# Redesigning a minibinder against a bacterial ribosome-associated protein

The target is a bacterial ribosome-associated protein, or possibly one domain of it, and the binder is an 82-residue miniprotein.

Target sequence: MLAKVYSDEYNKTTAKRRKICIKIQRNAYLREDTRRMETIILRGEYIKLGQALKAAGMVESGVEAKEVIQEGLVMVNGETDTRRGRKLYGGDIVLFDGEEIRIEG

Starting design: DDEIVEVNFAEFQRLVDGLSAAELERAFAKMKRRMYERGESAEARALYYRNRHAFRKMKQGRRVRISRRELEDMVRRIREAA

Backbone model:
């Protein structure tokens, strides 16, 4: 799992110090460093779901946003939402592929 | 055998025989086209978009966490489309 992968990477890159090995073990107990959370601060009243995914860099285009949303891969506030035009207000949370977008404003 | 591995773009390129970013984009485009033409399952389509997102993250300079099985499957599909 995560600890195994980090150990392999540290061993390949820095396989010369016991201090590095101890650090790898501590990382396995502390938290994962690969999670990403994005924050979008509203400029107006709301942002549409497809716009939010694009603005957060989670998709490359509006077409891709539509596709992932319509495939049911995106959640808003813990519920799957298939509407590209879903309005998001301050306090809303979007989840895609394990990464969050927090809407503020 | 769902071991999680971490890969960056250079490591990924070695797995796919050194394909350039442009060649990889064309391979993904071909995979997507075939996926819809063949009517693949919702699960297969979900996997495609997760793999596409992983590729985008690597292009942005991030290290991506992915299961070994999913990585091997992505590499195989790219090689077939390239």
């Amino acid at each position: 799992m995560l600890a195994k992968v980090y150990s392999d990477e540290y061993n390949k890159t820095t396989a010369k110090r016991r201090k590095i090995c101890i650090k790898i073990q501590r990382n396995a107990y502390l938290r994962e460093d690969t999670r990403r959370m994005e924050t979008i601060i509203l400029r107006g009243e709301y942002i549409k779901l497809g716009q939010a995914l694009k603005a957060a860099g989670m998709v490359e285009s509006g077409v891709e946003a539509k596709e992932v949303i319509q495939e049911g891969l995106v959640m808003v506030n813990g519920e799957t939402d298939t509407r590209r035009g879903r309005k998001l207000y301050g306090g809303d949370i979007v989840l895609f592929d394990g990464e969050e977008i927090r809407i503020e404003g | 055998d769902d071991e999680i591995v971490e890969v960056n773009f250079a490591e990924f390129q070695r797995l796919v025989d050194g394909l350039s970013a442009a060649e990889l984009e064309r391979a993904f485009a071909k995979m997507k086209r075939r996926m819809y033409e063949r009517g693949e399952s919702a699960e297969a389509r979900a996997l495609y978009y997760r793999n596409r997102h992983a590729f985008r993250k690597m292009k942005q300079g991030r290290r991506v966490r992915i299961s070994r099985r999913e990585l091997e499957d992505m590499v195989r599909r790219i090689r077939e489309a390239a």

The target site is largely acidic. Glu64, Glu67 and Glu71 lie on a helix, Glu60 and Asp97 in loops, and Glu99 on a strand, with nonpolar Met58, Val68, Leu73 and Phe96 among them. The binder meets this surface mainly through its third helix. All structures and effects described here are computed, not measured, and come from a model's assessment of the predicted interface.

Each trial modifies the current lead, initially the starting design, and is compared with it.

## Trial 1: E6G and R63K

With E6G and R63K, the design is expected to bind about as well as the current lead. The binder's Glu6, on its first strand, only grazes target Tyr6 and Glu9, and glycine makes no lasting contact. Neither arginine nor lysine at loop position 63 engages the target, so little seems to be at stake. Neither change is kept.

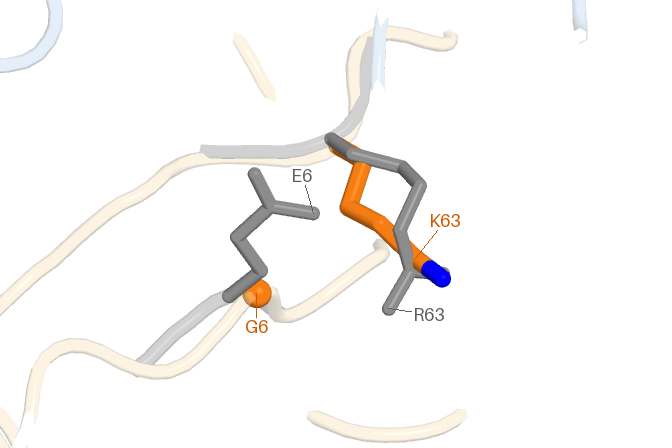
E6G and R63K, with the old binder overlaid on the new pose; close-ups show old side chains in gray, new ones in orange and target residues in blue, though none is near enough here. Throughout, dashed lines are the polar contacts of just the one model drawn; the text counts only contacts that most of the models share.

## Trial 2: E6L

E6L leaves predicted binding essentially unchanged. Leucine rests against target Tyr6 and Leu30, and in the shifted pose the binder's Arg56 meets target Met58. These additions bring no clear benefit, and the change is set aside.

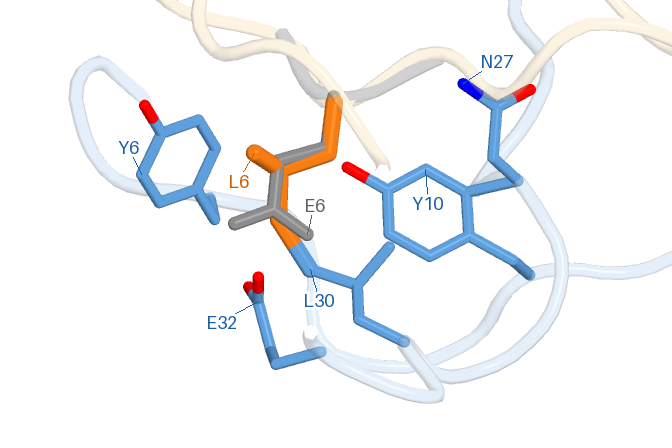
E6L with target Tyr6, Tyr10, Asn27, Leu30 and Glu32, the old binder overlaid on the new pose.

## Trial 3: Y49R and K57R

Combining Y49R and K57R in the third helix gives what is expected to be a far weaker binder. In the lead, Tyr49 lies against target Glu67, Val68, Glu71 and Leu73 and hydrogen-bonds to Glu67, while Lys57 forms a salt bridge with target Glu99. The variant has no reliable pose and is dropped. Arginine may be a poor substitute for a ring over valine and leucine, although the two changes cannot be separated.

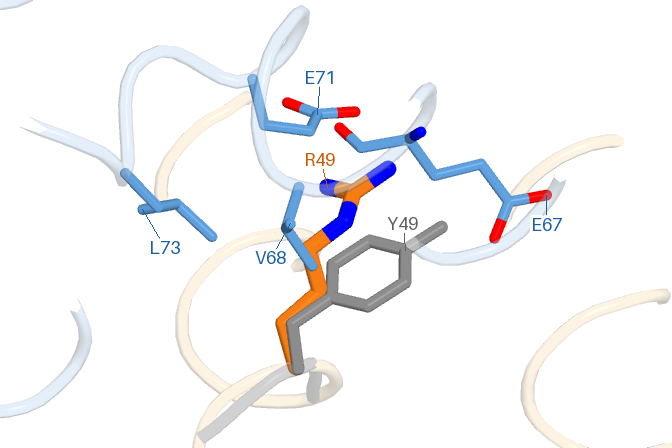
Y49R with target Glu67, Val68, Glu71 and Leu73, the variant overlaid on the earlier pose.

## Trial 4: R63L

R63L is expected to make the binder neither stronger nor weaker. Like arginine, leucine at this loop position has no persistent contact with the target, which probably explains why the charge is dispensable. The lead stands.

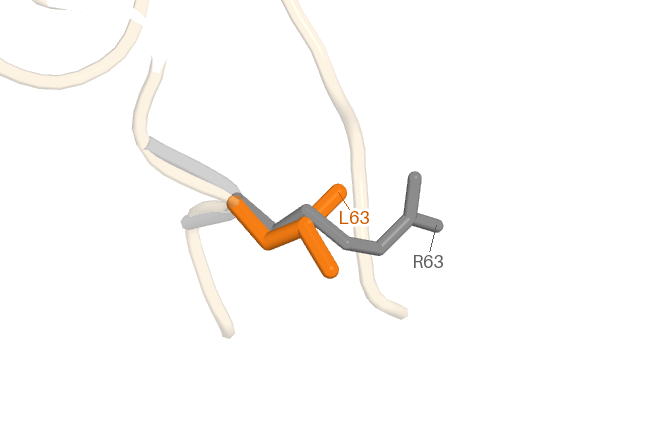
R63L, with the old binder overlaid on the new pose and no target residue near enough to draw.

## Trial 5: Q60M

After Q60M, predicted binding stays about level. Glutamine and methionine, late in the third helix, both merely brush target Gly57, so the nonpolar replacement apparently finds little to bury itself against. Gln60 is retained.

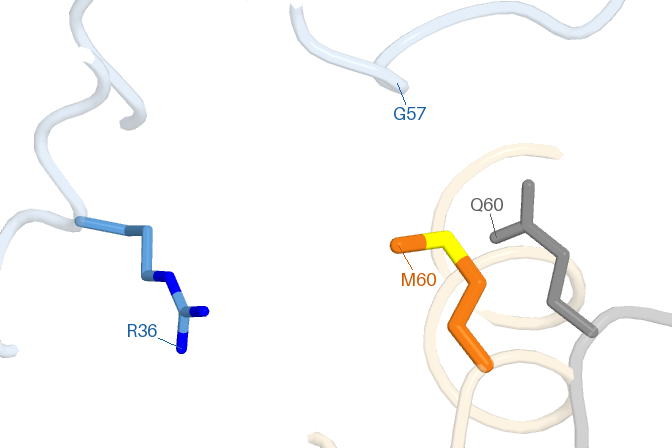
Q60M with target Arg36 and Gly57.

## Trial 6: E6L and A54L

The design carrying E6L and A54L is expected to be a much weaker binder. Leu6 makes no stable contact, and Leu54 just reaches target Asp97, which alanine did not. The pose moves: the binder's Arg56 and Lys57 settle against target Met58 and Glu99, respectively, but its His53 loses the hydrogen bond to Asp97.

Since E6L alone was neutral on this lead, A54L is the likely cause, perhaps because it crowds the third helix beside the aspartate. Both changes are discarded.

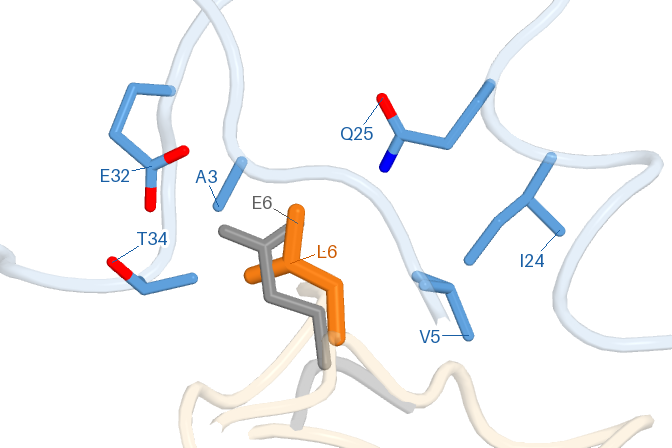
E6L with target Ala3, Val5, Ile24, Gln25, Glu32 and Thr34, the old binder overlaid on the new pose.

## Trial 7: Y49F and R52K

Y49F together with R52K yields a design that is expected to be a stronger binder. Phenylalanine gives up tyrosine's hydrogen bond to target Glu67 but still covers Glu67, Val68, Glu71 and Leu73, suggesting that the ring matters more than the hydroxyl. Arg52 formed a salt bridge with target Glu60, whereas lysine only skims Glu60 and Glu64 in this pose.

These contacts do not explain the gain, and neither change can be credited alone. The variant becomes the current lead.

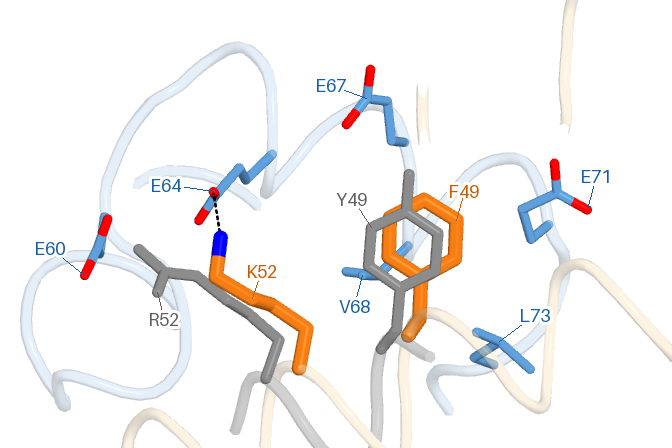
Y49F and R52K with target Glu60, Glu64, Glu67, Val68, Glu71 and Leu73.

## Trial 8: R45Q and K52H

A far weaker binder is expected from R45Q and K52H. The lead's Arg45 lies along target Glu71 and forms a salt bridge with it, and Lys52 sits near target Glu60 and Glu64. The variant cannot be placed with confidence, so it is rejected. Glutamine is neutral and histidine mostly so, and the loss of positive charge opposite these glutamates is a plausible cause, though the share of each change is unknown.

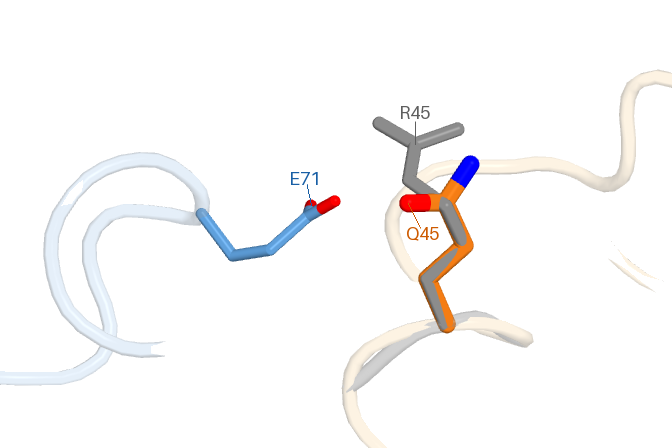
R45Q with target Glu71, the variant overlaid on the earlier pose.

## Trial 9: I4Q

I4Q makes no appreciable difference to expected binding. Neither isoleucine nor glutamine at this first-strand position holds a contact with the target, so its polarity seems unimportant to the interface. Ile4 stays.

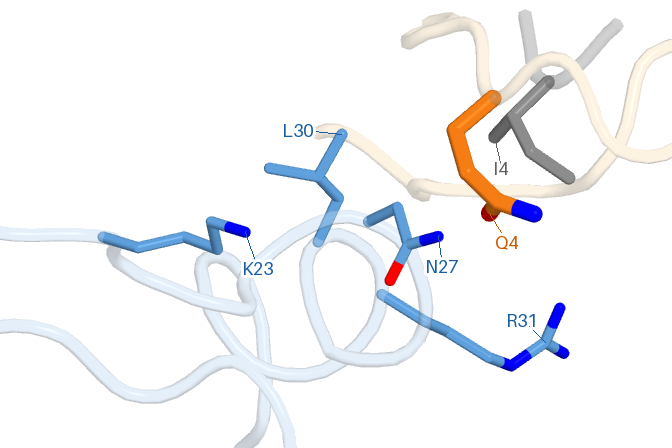
I4Q with target Lys23, Asn27, Leu30 and Arg31.

## Trial 10: H53S

With H53S, the design is expected to be a stronger binder. Histidine lay against target Met58, Phe96, Asp97 and Glu99 and hydrogen-bonded to Asp97. Serine keeps that bond and touches only the aspartate.

Its neighbors on the third helix rearrange. Arg56 trades salt bridges with target Glu60 and Glu64 for one with Glu99 and gains a hydrogen bond to the backbone of target Gly57. The binder's Lys57 gives up its bridge to Glu99 and bonds to the backbone of Asp97. The smaller side chain may let the helix sit closer to these loops. This design is now the current lead.

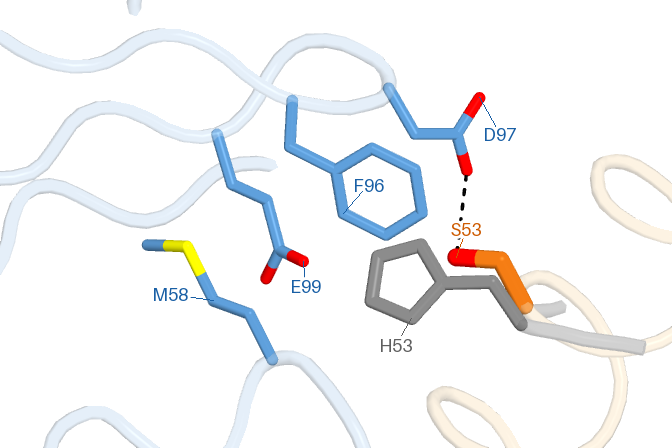
H53S with target Met58, Phe96, Asp97 and Glu99.

## Trial 11: F49L and R56K

F49L and R56K together are expected to make a much weaker binder. The lead's Phe49 covers the target patch around Val68 and Leu73. Its Arg56 hydrogen-bonds to the backbone of target Gly57 and Met58, rests on Met58 and Glu60, and pairs with Glu99. No dependable pose emerges for the variant.

Leucine keeps the nonpolar character but lacks a flat ring, while lysine keeps the charge but lacks arginine's spread of hydrogen-bond donors. Either loss could be responsible, and neither change is adopted.

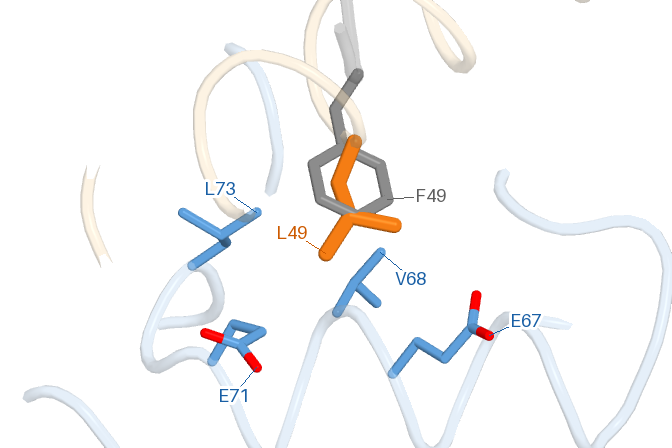
F49L with target Glu67, Val68, Glu71 and Leu73.

## Trial 12: R63L and R65F

Predicted binding holds roughly steady with R63L and R65F. Leu63 loses arginine's faint contact with target Asp33 and Thr34. On the second strand, Phe65 still touches target Thr34 but no longer meets Arg31. Relief from the like charge of Arg31 may offset the lost packing. The lead is unchanged.

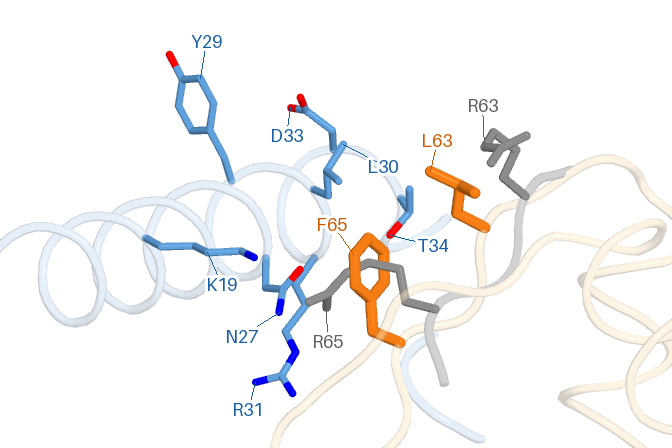
R65F and R63L with target Lys19, Asn27, Tyr29, Leu30, Arg31, Asp33 and Thr34.

## Trial 13: K32R

The K32R variant is expected to be a comparable binder. Arginine on the second helix preserves lysine's salt bridge with target Glu67 but not its packing, and the binder's Tyr36 gains a hydrogen bond to that glutamate. Either positive side chain appears to serve, and Lys32 remains.

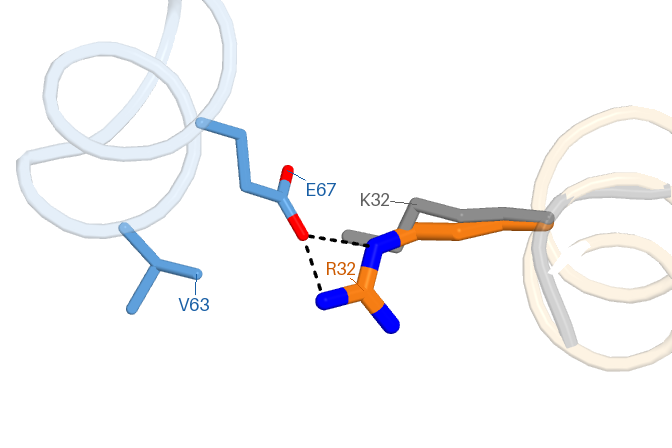
K32R with target Val63 and Glu67, the old binder overlaid on the new pose.

## Trial 14: E6D and E43S

E6D with E43S has little effect on predicted binding. Aspartate forms a salt bridge with target Arg31, where glutamate had no regular partner, and position 43 in the third helix stays out of contact. The new bridge may be too exposed to water to add much. Neither change is carried forward.

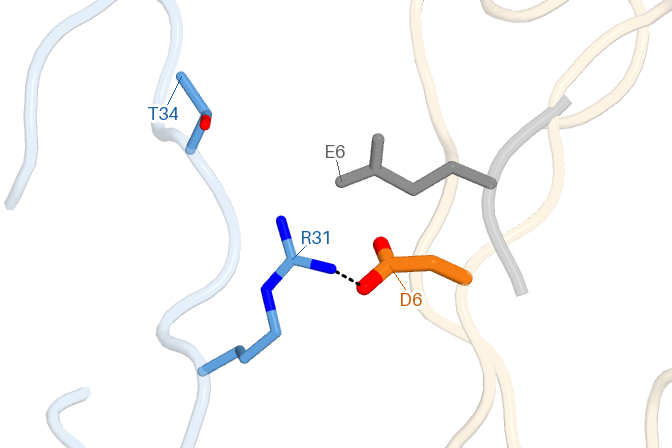
E6D with target Arg31 and Thr34.

## Trial 15: E43H and R50M

A binder of similar strength is expected from E43H and R50M. Position 43 again makes no lasting contact. Arg50, in the third helix, scarcely reaches target Asp97, whereas methionine lies against Leu73, Phe96 and Asp97. This extra packing brings no evident advantage, and the lead is retained.

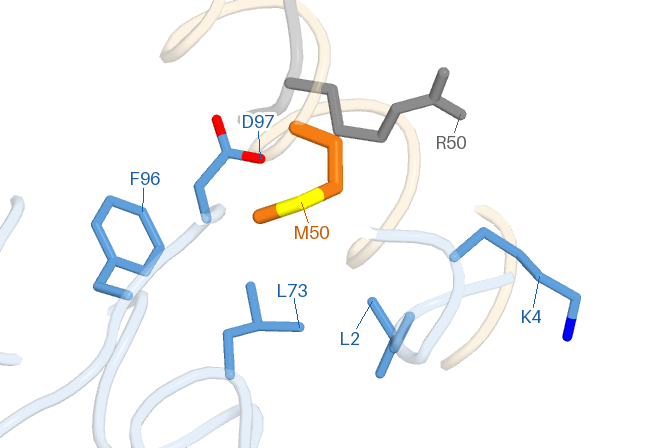
R50M with target Leu2, Lys4, Leu73, Phe96 and Asp97.

## Trial 16: R63F

R63F leaves expected binding much as it was. Arginine's glancing contact with target Asp33 and Thr34 disappears, and phenylalanine finds no partner. As with lysine and leucine, the loop position seems peripheral, and the change is not kept.

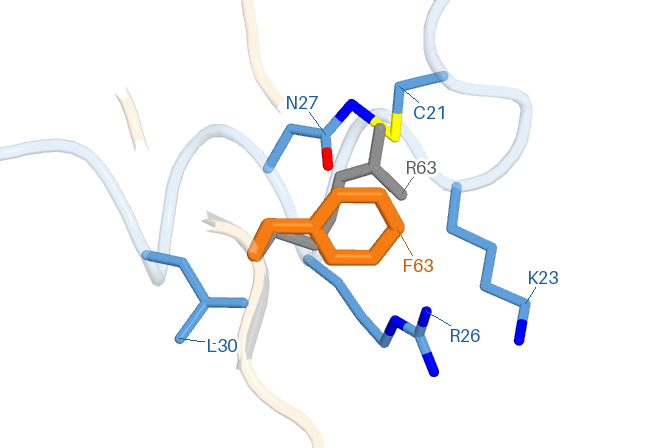
R63F with target Cys21, Lys23, Arg26, Asn27 and Leu30, the old binder overlaid on the new pose.

## Trial 17: E6L and R50H

The variant with E6L and R50H is expected to be a stronger binder. Leu6 rests against target Asp33, as the binder's Arg65 now does too. His50 replaces arginine's slight contact with target Asp97 by a hydrogen bond and also packs against target Ile24.

A compact polar ring may suit this spot between an acid and a nonpolar side chain. However, E6L was neutral alone only on an earlier lead, so the gain belongs to the pair. Both changes are kept.

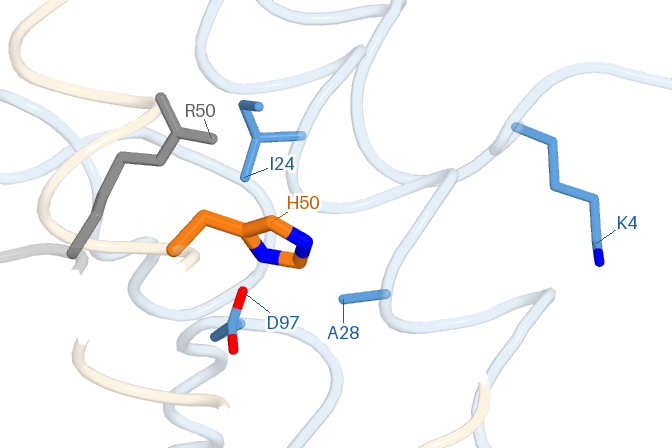
R50H with target Lys4, Ile24, Ala28 and Asp97.

## The resulting design

The best design overall carries E6L, Y49F, R50H, R52K and H53S. It is expected to be a far stronger binder than the starting design, and its interface is predicted with confidence.

Final design: DDEIVLVNFAEFQRLVDGLSAAELERAFAKMKRRMYERGESAEARALYFHNKSAFRKMKQGRRVRISRRELEDMVRRIREAA

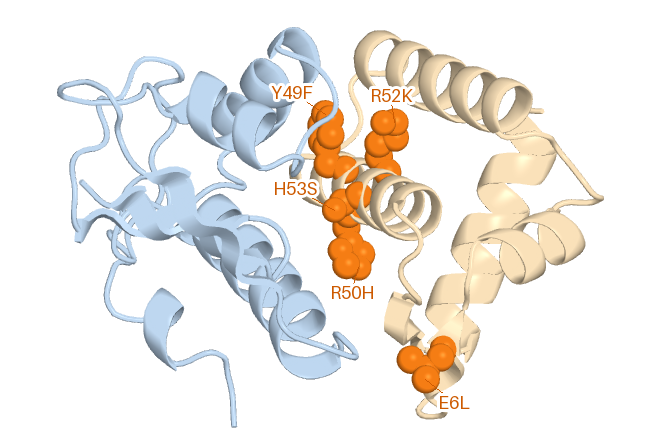
The final complex, with the target in pale blue, the binder in pale orange and side chains that differ from the start as orange spheres.

## What the target wants from a binder

The predictions favor a helix that sets an aromatic ring among positive side chains. The binder's Phe49 covers target Val68 and Leu73, while Arg45 pairs with target Glu71, and Lys52 and Lys59 with target Glu60. Arg56 engages target Glu99 and the backbone of Gly57 and Met58, and the binder's Lys57 reaches target Asp97 and Glu32. From the second helix, lysine or arginine at position 32 suits target Glu67.

Near target Asp97, the predictions favor compact hydrogen-bonding residues: serine at binder position 53, the only gain traced to a single change, and histidine at 50, introduced alongside Leu6. Binder positions 4, 6, 43, 60, 63 and 65 tolerate the replacements tried.

The predictions argue against bulk at binder position 54. On the evidence of paired changes only, they also discourage removing the ring at 49, neutralizing 45 and 52, or replacing Arg56 with lysine.